Biochemist: The target is large ribosomal subunit protein bL25 from Aeromonadales, possibly just one domain: MAITLDAVVRTDLGRGASRRLRREARIPAIIVAPGQETVSITLDEKKLIVAALKDEFYSETVTINLDGSAIAVKPVAMQRHPVTSRIIHVDFMRV

The starting binder is a nanobody: QVQLQESGGGLVQAGGSLRLSCTTSGFKSGRFSNSWFRQAPGEEREFVGAIVWDFGIEDYADSVKGRFTISRDNAKNTFYLQMNSLKTEDTAVYYCARQSGSQFRLGGFVWGQGTQVTVSS

Modelled complex:
Amino acid sequence: MAITLDAVVRTDLGRGASRRLRREARIPAIIVAPGQETVSITLDEKKLIVAALKDEFYSETVTINLDGSAIAVKPVAMQRHPVTSRIIHVDFMRV
Amino acid sequence: QVQLQESGGGLVQAGGSLRLSCTTSGFKSGRFSNSWFRQAPGEEREFVGAIVWDFGIEDYADSVKGRFTISRDNAKNTFYLQMNSLKTEDTAVYYCARQSGSQFRLGGFVWGQGTQVTVSS
């Protein structure tokens, strides 16, 4: 069974967005596909950390549930804070 | 370069206990996971459990929750898998692993060579 993460479309683009996401333990991420606009989403931090403990996260397709739709993706980049090592941002590629 | 070596595998009767050890070199951070995986004959490698010490985050596979516990000894650069109430379905090669990666890369895992655990009925 592939790893599944529930996501919410990110619509808060203001200066306070980073502070609000940190308070809510949400991680910003993107879904990219060739020839299509990038989709900005947020993920639950703890569920993402737990997913990233699994080998399958790095080697197999991940399912993103977004607004009732399942999107098949692969993670392609993960940015971590240089001091704390907490996940800052994840890039996914639509498969 | 990080290297990992498992030890402590063997034959044990169902209901028994066994402790596996993973000695690491070049690895000192509690900010990345210390992890255990296993692979039974004819099956894909599966997650057993992991802890990220500095964040207090842990997870175990449902099949081992309550029976298996990960611990560590920082002075020895070693972490352990304590396996209690063993079942025949726990028979597998057990691998320790550490997350790899940097602030700008996806990462993955660095793997040990594996140690055989056989649980007899």

Where do they meet?

Structural biologist: The nanobody covers a helical stretch of the target including Ile49, Leu53 and Tyr58, strand residues from Pro75 to Arg80, and the loop around Ser85. Numbering is sequential along each chain, with no antibody scheme. Every structure and outcome here is computed, not measured at the bench.

Biochemist: Imagine a first round that changes the binder by F55Y+Q103R+F109G. How does its affinity compare?

Structural biologist: Phe55 rests against target Arg86, Gln103 makes a backbone hydrogen bond with target Arg80, and Phe109 covers target Leu53, Lys54, Asp55 and Tyr58. Predicted affinity is far lower. No reliable pose emerges, and this round cannot separate the three replacements. The starting design remains the baseline, the best so far, on which each round builds.

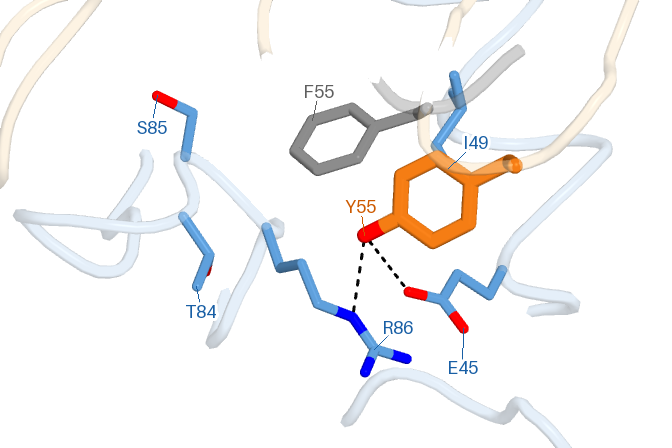
F55Y is shown near target Glu45, Ile49 and Arg86, with the old side chain gray, the new one orange and target residues blue. Dashes in these pictures mark polar contacts in a single prediction; only those that persist from model to model count as bonds in the text.

Biochemist: Does R31G compromise binding?

Structural biologist: Arg31, in CDR1, hydrogen-bonds to the backbone of target Val83 and touches Thr84 and Ser85. Removing it is a predicted improvement, so R31G joins the baseline. Glycine makes no lasting contact, but binder Phe55 gains target Lys46. Perhaps the loops settle better without the long side chain.

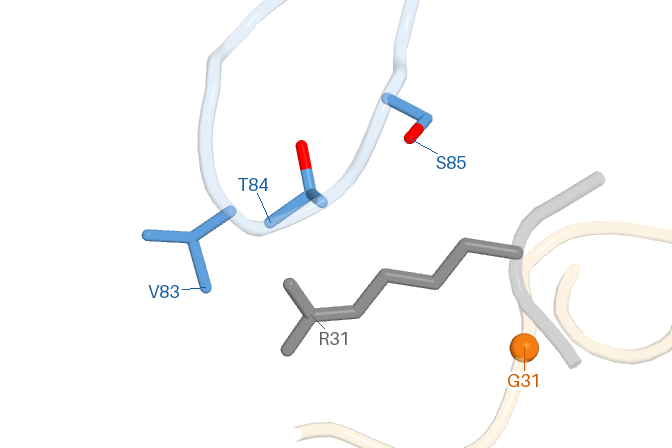
R31G is shown beside target Val83, Thr84 and Ser85.

Biochemist: Would F109G alone bind better or worse?

Structural biologist: Phe109, in CDR3, now lies against target Leu53 and Tyr58. The variant is predicted to bind far worse, with no dependable pose. Losing the ring probably leaves that hydrophobic patch uncovered.

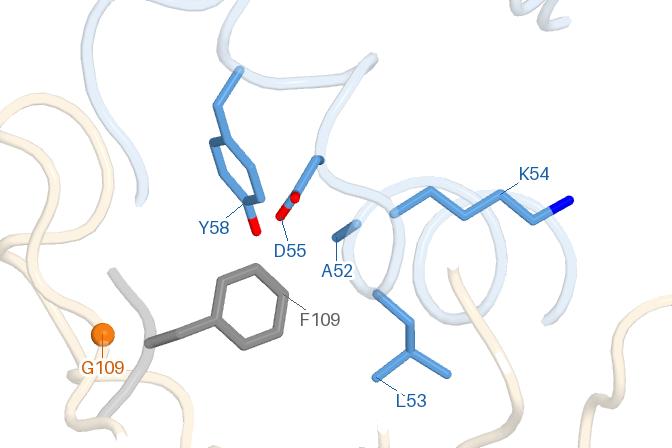
F109G is shown with target Leu53, Asp55 and Tyr58.

Biochemist: Is binding lost with F109D?

Structural biologist: This takes the same ring off target Leu53 and Tyr58, and yes, predicted binding declines sharply. The pose is again uncertain. A short carboxylate is presumably a poor cover for nonpolar surface, especially near target Asp55.

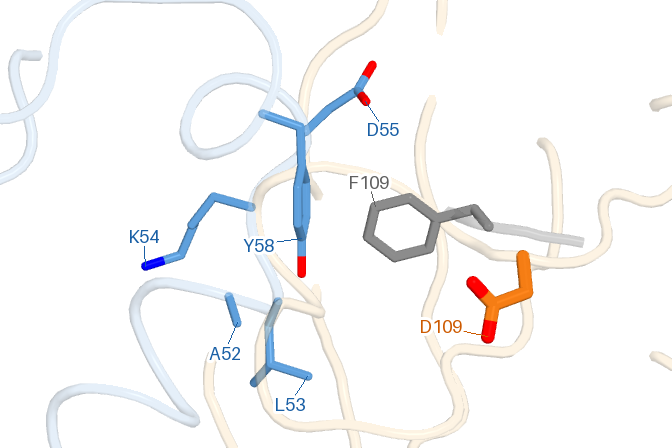
F109D is overlaid on the earlier pose, near target Leu53, Asp55 and Tyr58.

Biochemist: Suppose the only difference from the baseline is A50K. How does affinity compare?

Structural biologist: Ala50, in CDR2, sits against target Leu53. Computed affinity is far lower, and the binder has no convincing placement. A long, charged lysine probably cannot fit where a methyl group meets leucine.

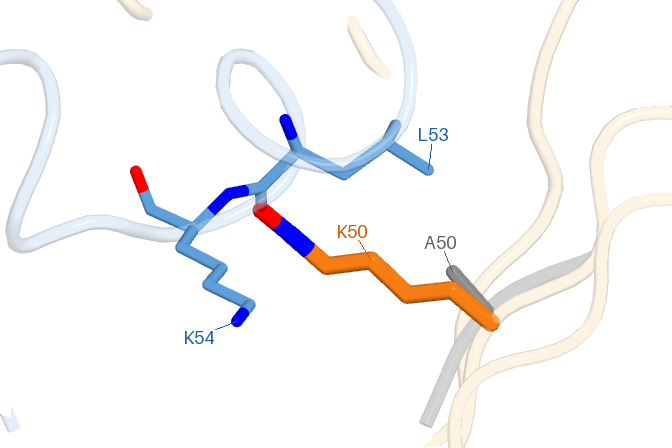
A50K is shown beside target Leu53 and Lys54.

Biochemist: Does V52N compromise binding?

Structural biologist: Val52, also in CDR2, touches target Ile49 and Leu53. Yes, predicted binding suffers badly. Asparagine keeps only the Ile49 contact, and binder Gln99 loses a hydrogen bond to target Arg80. The neutral amide seems to give up packing with nothing in return.

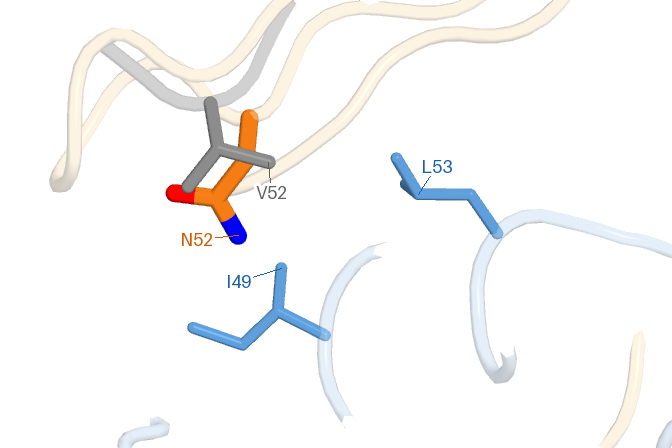
V52N is shown with target Ile49 and Leu53.

Biochemist: Would S35G+F104L+G107P bind better or worse?

Structural biologist: Ser35, Phe104 and Gly107 only graze target Leu53, Met78 and Tyr58, respectively. The prediction is worse. Pro107 does settle against target Tyr58, while Leu104 stays marginal and Gly35 makes no stable contact. However, binder Val52 loses target Ile49, and binder Phe55 loses target Glu45 and Lys46. The local gain may come at CDR2's expense, though no single replacement can be blamed.

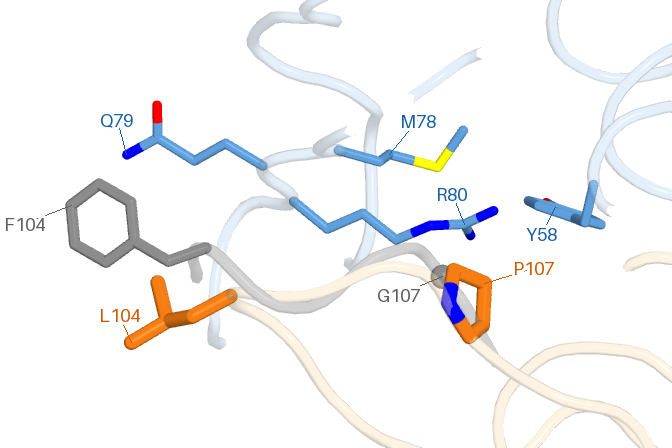
G107P and F104L are shown near target Tyr58, Met78 and Arg80.

Biochemist: Is binding lost with V52I+S102T?

Structural biologist: Val52 meets target Ile49 and Leu53, while Ser102 brushes target Met78, Gln79 and Arg80. Yes, modelled binding falls steeply. Each replacement adds just one carbon, so crowding is possible, but there is no trustworthy pose to explain the drop.

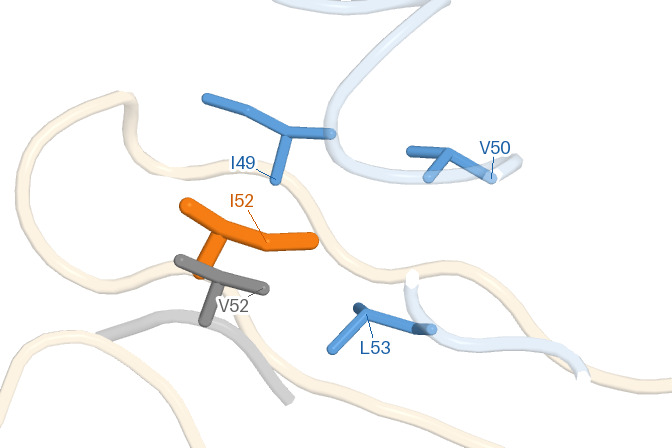
V52I is shown with target Ile49, Val50 and Leu53.

Biochemist: Picture the baseline with F32Y+S35T. What happens to affinity?

Structural biologist: Phe32 leans on target Ser85 and Arg86, and Ser35 skims target Leu53. Expected affinity is lower. Thr35 stays peripheral, Tyr32 keeps only target Ser85, and binder Phe55 loses target Lys46. The added hydroxyl might shift the ring, but the threonine could also contribute.

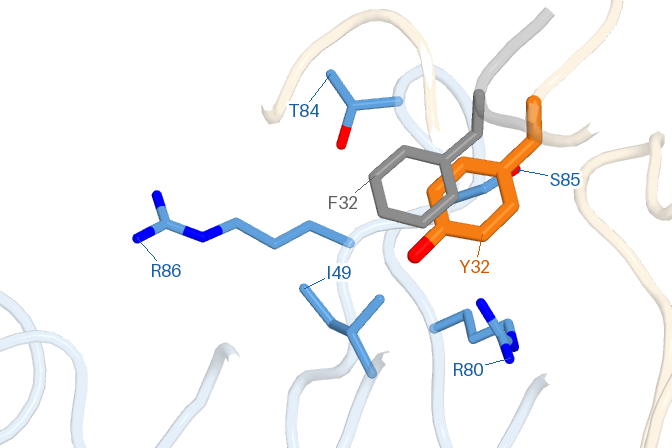
F32Y is shown near target Arg80, Ser85 and Arg86.

Biochemist: Does D54A+F55Y compromise binding?

Structural biologist: In CDR2, Asp54 has no regular partner, while Phe55 contacts target Glu45, Lys46, Ile49 and Arg86. No, predicted binding improves, and both replacements enter the baseline. Ala54 touches target Ser85, and its backbone hydrogen-bonds to target Arg86. Tyr55 keeps the ring's contacts except Lys46 and adds a hydrogen bond to the backbone of target Ile87. Binder Phe32 gains target Arg80 and Ile87, although binder Ile57 loses its helix contacts. A closer fit to the target loop probably explains the gain, with credit going to the pair.

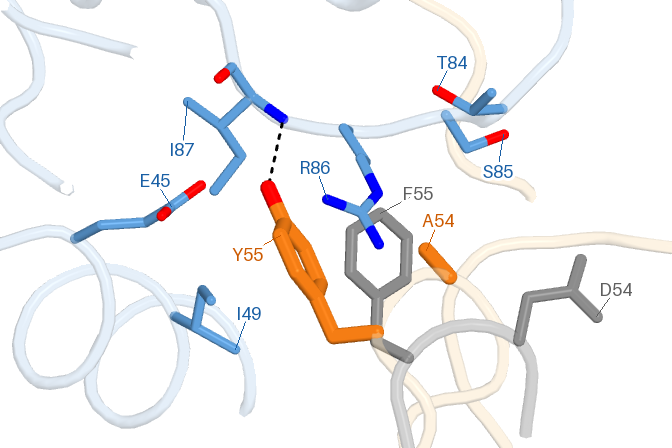
F55Y and D54A are shown near target Ser85, Arg86 and Ile87, with the old binder overlaid on the new pose.

Biochemist: Would V52W+Y55W+D59M bind better or worse?

Structural biologist: Val52 touches target Leu53, Tyr55 bridges the target's helix and loop, and Asp59 touches target Val50. The computed result is far worse, without a credible pose. Two tryptophans may overfill the space, and the tyrosine hydroxyl is gone, but the individual effects are unresolved.

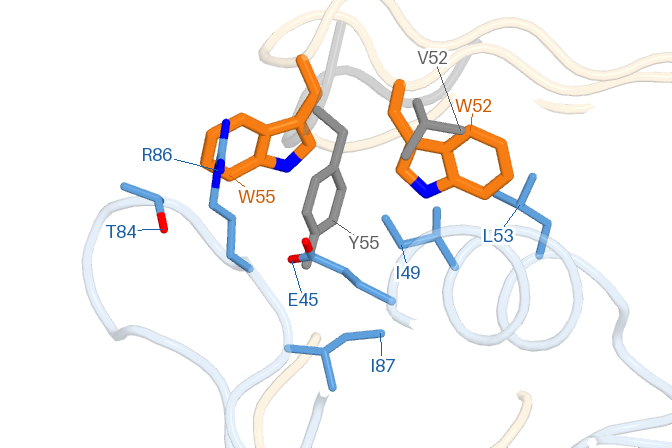
Y55W and V52W are overlaid on the earlier pose, near target Ile49, Leu53 and Ile87.

Biochemist: Is binding lost with G107I?

Structural biologist: Gly107 lies just within reach of target Tyr58. Yes, predicted binding declines greatly. Isoleucine makes no better contact there. Binder Arg45 loses a salt bridge to target Asp55 and binder Ala54 loses target Ser85, although binder Gly30 gains a backbone hydrogen bond to that serine. Glycine may permit a CDR3 shape that both isoleucine and proline disturb.

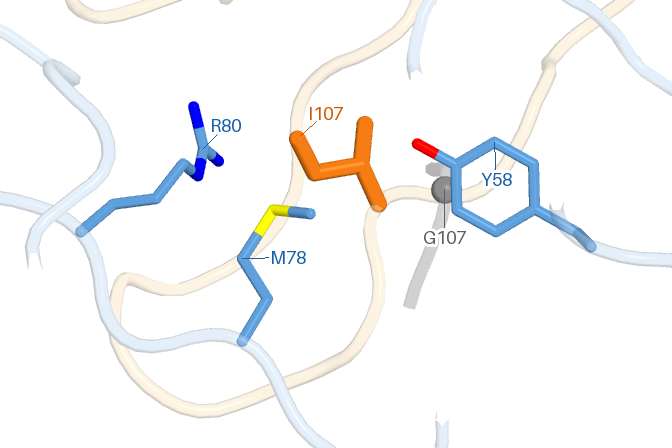
G107I is shown with target Tyr58, Met78 and Arg80.

Biochemist: Imagine S33L+D59M+G107I. How does its affinity compare?

Structural biologist: Ser33 grazes target Leu53, Asp59 rests on target Val50, and Gly107 brushes target Tyr58. Modelled affinity is far lower, with no settled pose. G107I alone could account for that, so we learn little about the other two.

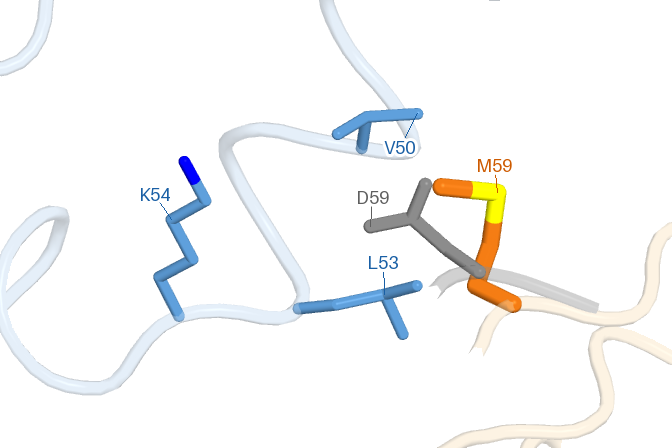
D59M is shown beside target Val50, Leu53 and Lys54.

Biochemist: Does G108Y compromise binding?

Structural biologist: Gly108 has no persistent contact with the target. No, the variant roughly matches the baseline in predicted binding, and it isn't carried forward. Tyrosine finds no partner either, which probably explains the tolerance. Elsewhere, binder Gln103 gains target Pro82, while binder Phe32 and Phe37 lose target Arg80 and Asp55, respectively.

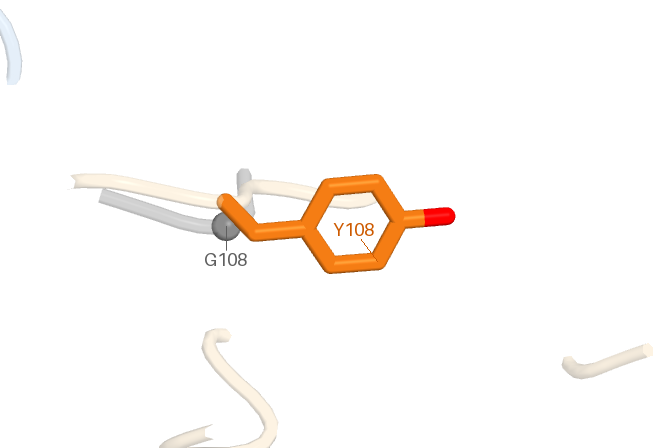
G108Y is shown with no target residue close enough to draw.

Biochemist: Would A54T bind better or worse?

Structural biologist: Ala54 nestles against target Ser85 and bonds through its backbone to target Arg86. Binding is predicted to be worse. Threonine trades both contacts for a hydrogen bond to the backbone of target Thr84. Binder Phe32 loses target Ile87, while binder Ile57 regains target Ile49. The branched side chain may hold the target loop less snugly.

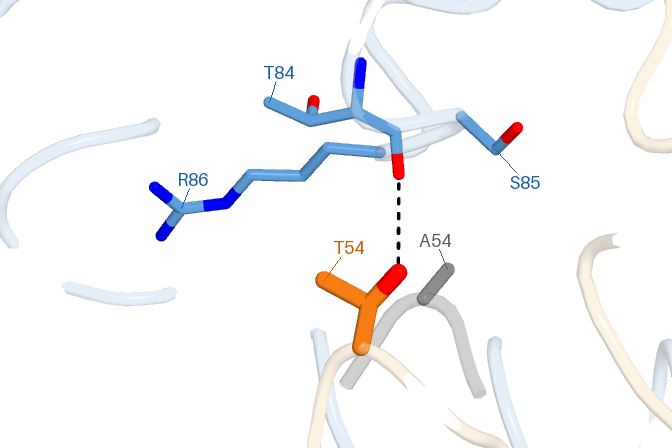
A54T is shown with target Thr84, Ser85 and Arg86.

Biochemist: Is binding lost with V52D+G56D+F104Y?

Structural biologist: Val52 touches target Leu53, while Gly56 and Phe104 have no consistent partners. No, binding is predicted to strengthen, and all three join the baseline. Asp52 meets target Ile49 and forms a salt bridge with target Arg80, whereas Asp56 and Tyr104 make no lasting contact. Binder Ile57 gains target Lys46 and Ile49, and binder Phe32 loses target Ile87. The charge pair plausibly repays the lost leucine contact as neutral asparagine cannot, although V52D is not tested alone.

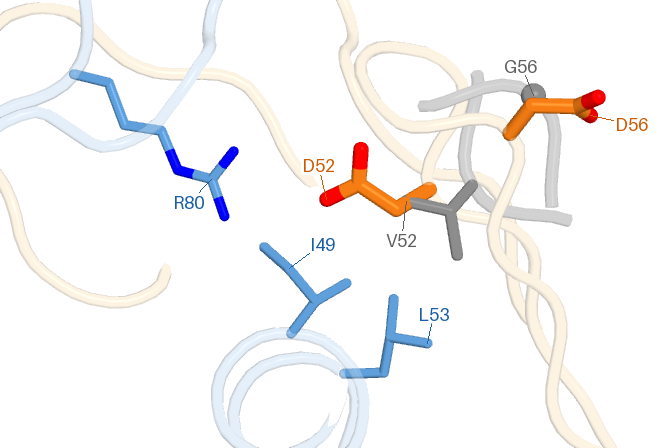
V52D and G56D are shown near target Ile49, Leu53 and Arg80.

Biochemist: Suppose the baseline acquires F32S+Y104R+F109L. How does affinity compare?

Structural biologist: Phe32 contacts target Arg80 and Ser85, Tyr104 has no stable partner, and Phe109 covers target Lys54, Asp55 and Tyr58. Predicted affinity is lower. Ser32 only skims target Ser85, Arg104 stays unengaged, and Leu109 keeps target Asp55 and Tyr58. Binder Ala54 loses its hydrogen bond to target Arg86, though binder Gln99 gains one to target Arg80. Removing two rings probably thins the packing, but their shares are unknown.

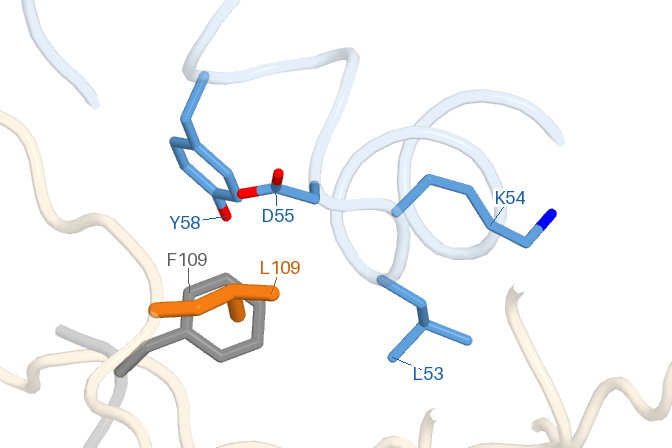
F109L is shown with target Lys54, Asp55 and Tyr58.

Biochemist: Which design comes out best overall?

Structural biologist: The one carrying R31G+V52D+D54A+F55Y+G56D+F104Y. Its interface is confidently modelled, and it is predicted to bind far better than the start: QVQLQESGGGLVQAGGSLRLSCTTSGFKSGGFSNSWFRQAPGEEREFVGAIDWAYDIEDYADSVKGRFTISRDNAKNTFYLQMNSLKTEDTAVYYCARQSGSQYRLGGFVWGQGTQVTVSS

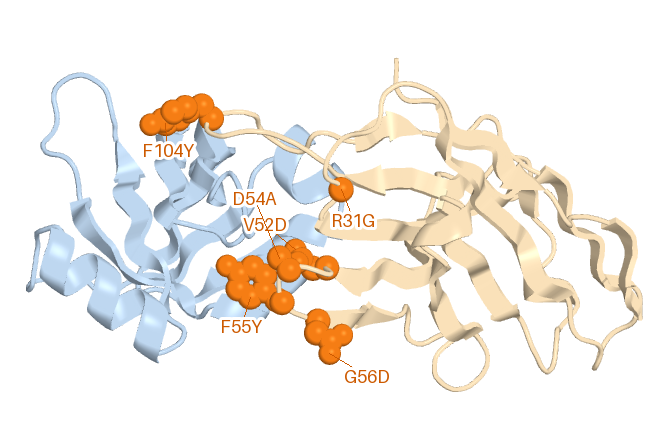
The final complex is shown with the target pale blue, the binder pale orange and side chains that differ from the start as orange spheres.

Biochemist: So what does this target want from a binder?

Structural biologist: The predictions favor nonpolar cover around target Leu53 and Tyr58: a small alanine at binder position 50 and a phenylalanine at 109. Binder Leu106 also spans target Tyr58 and the strand from Pro75 to Met78, though no round varies it.

Along the target loop, they favor binder Phe32 for packing, with compact Ala54 and Tyr55 supplying hydrogen bonds, and glycine over arginine at 31. Binder Asp52 offers target Arg80 an opposite charge, though its support comes from a combined replacement.

They disfavor glycine or aspartate at binder position 109, lysine at 50, asparagine at 52, threonine at 54 and isoleucine at 107. Combinations that enlarge position 52 also fare poorly. Bulk is tolerated at 108 without predicted benefit, whereas neighboring Gly107 appears to matter despite hardly meeting the target.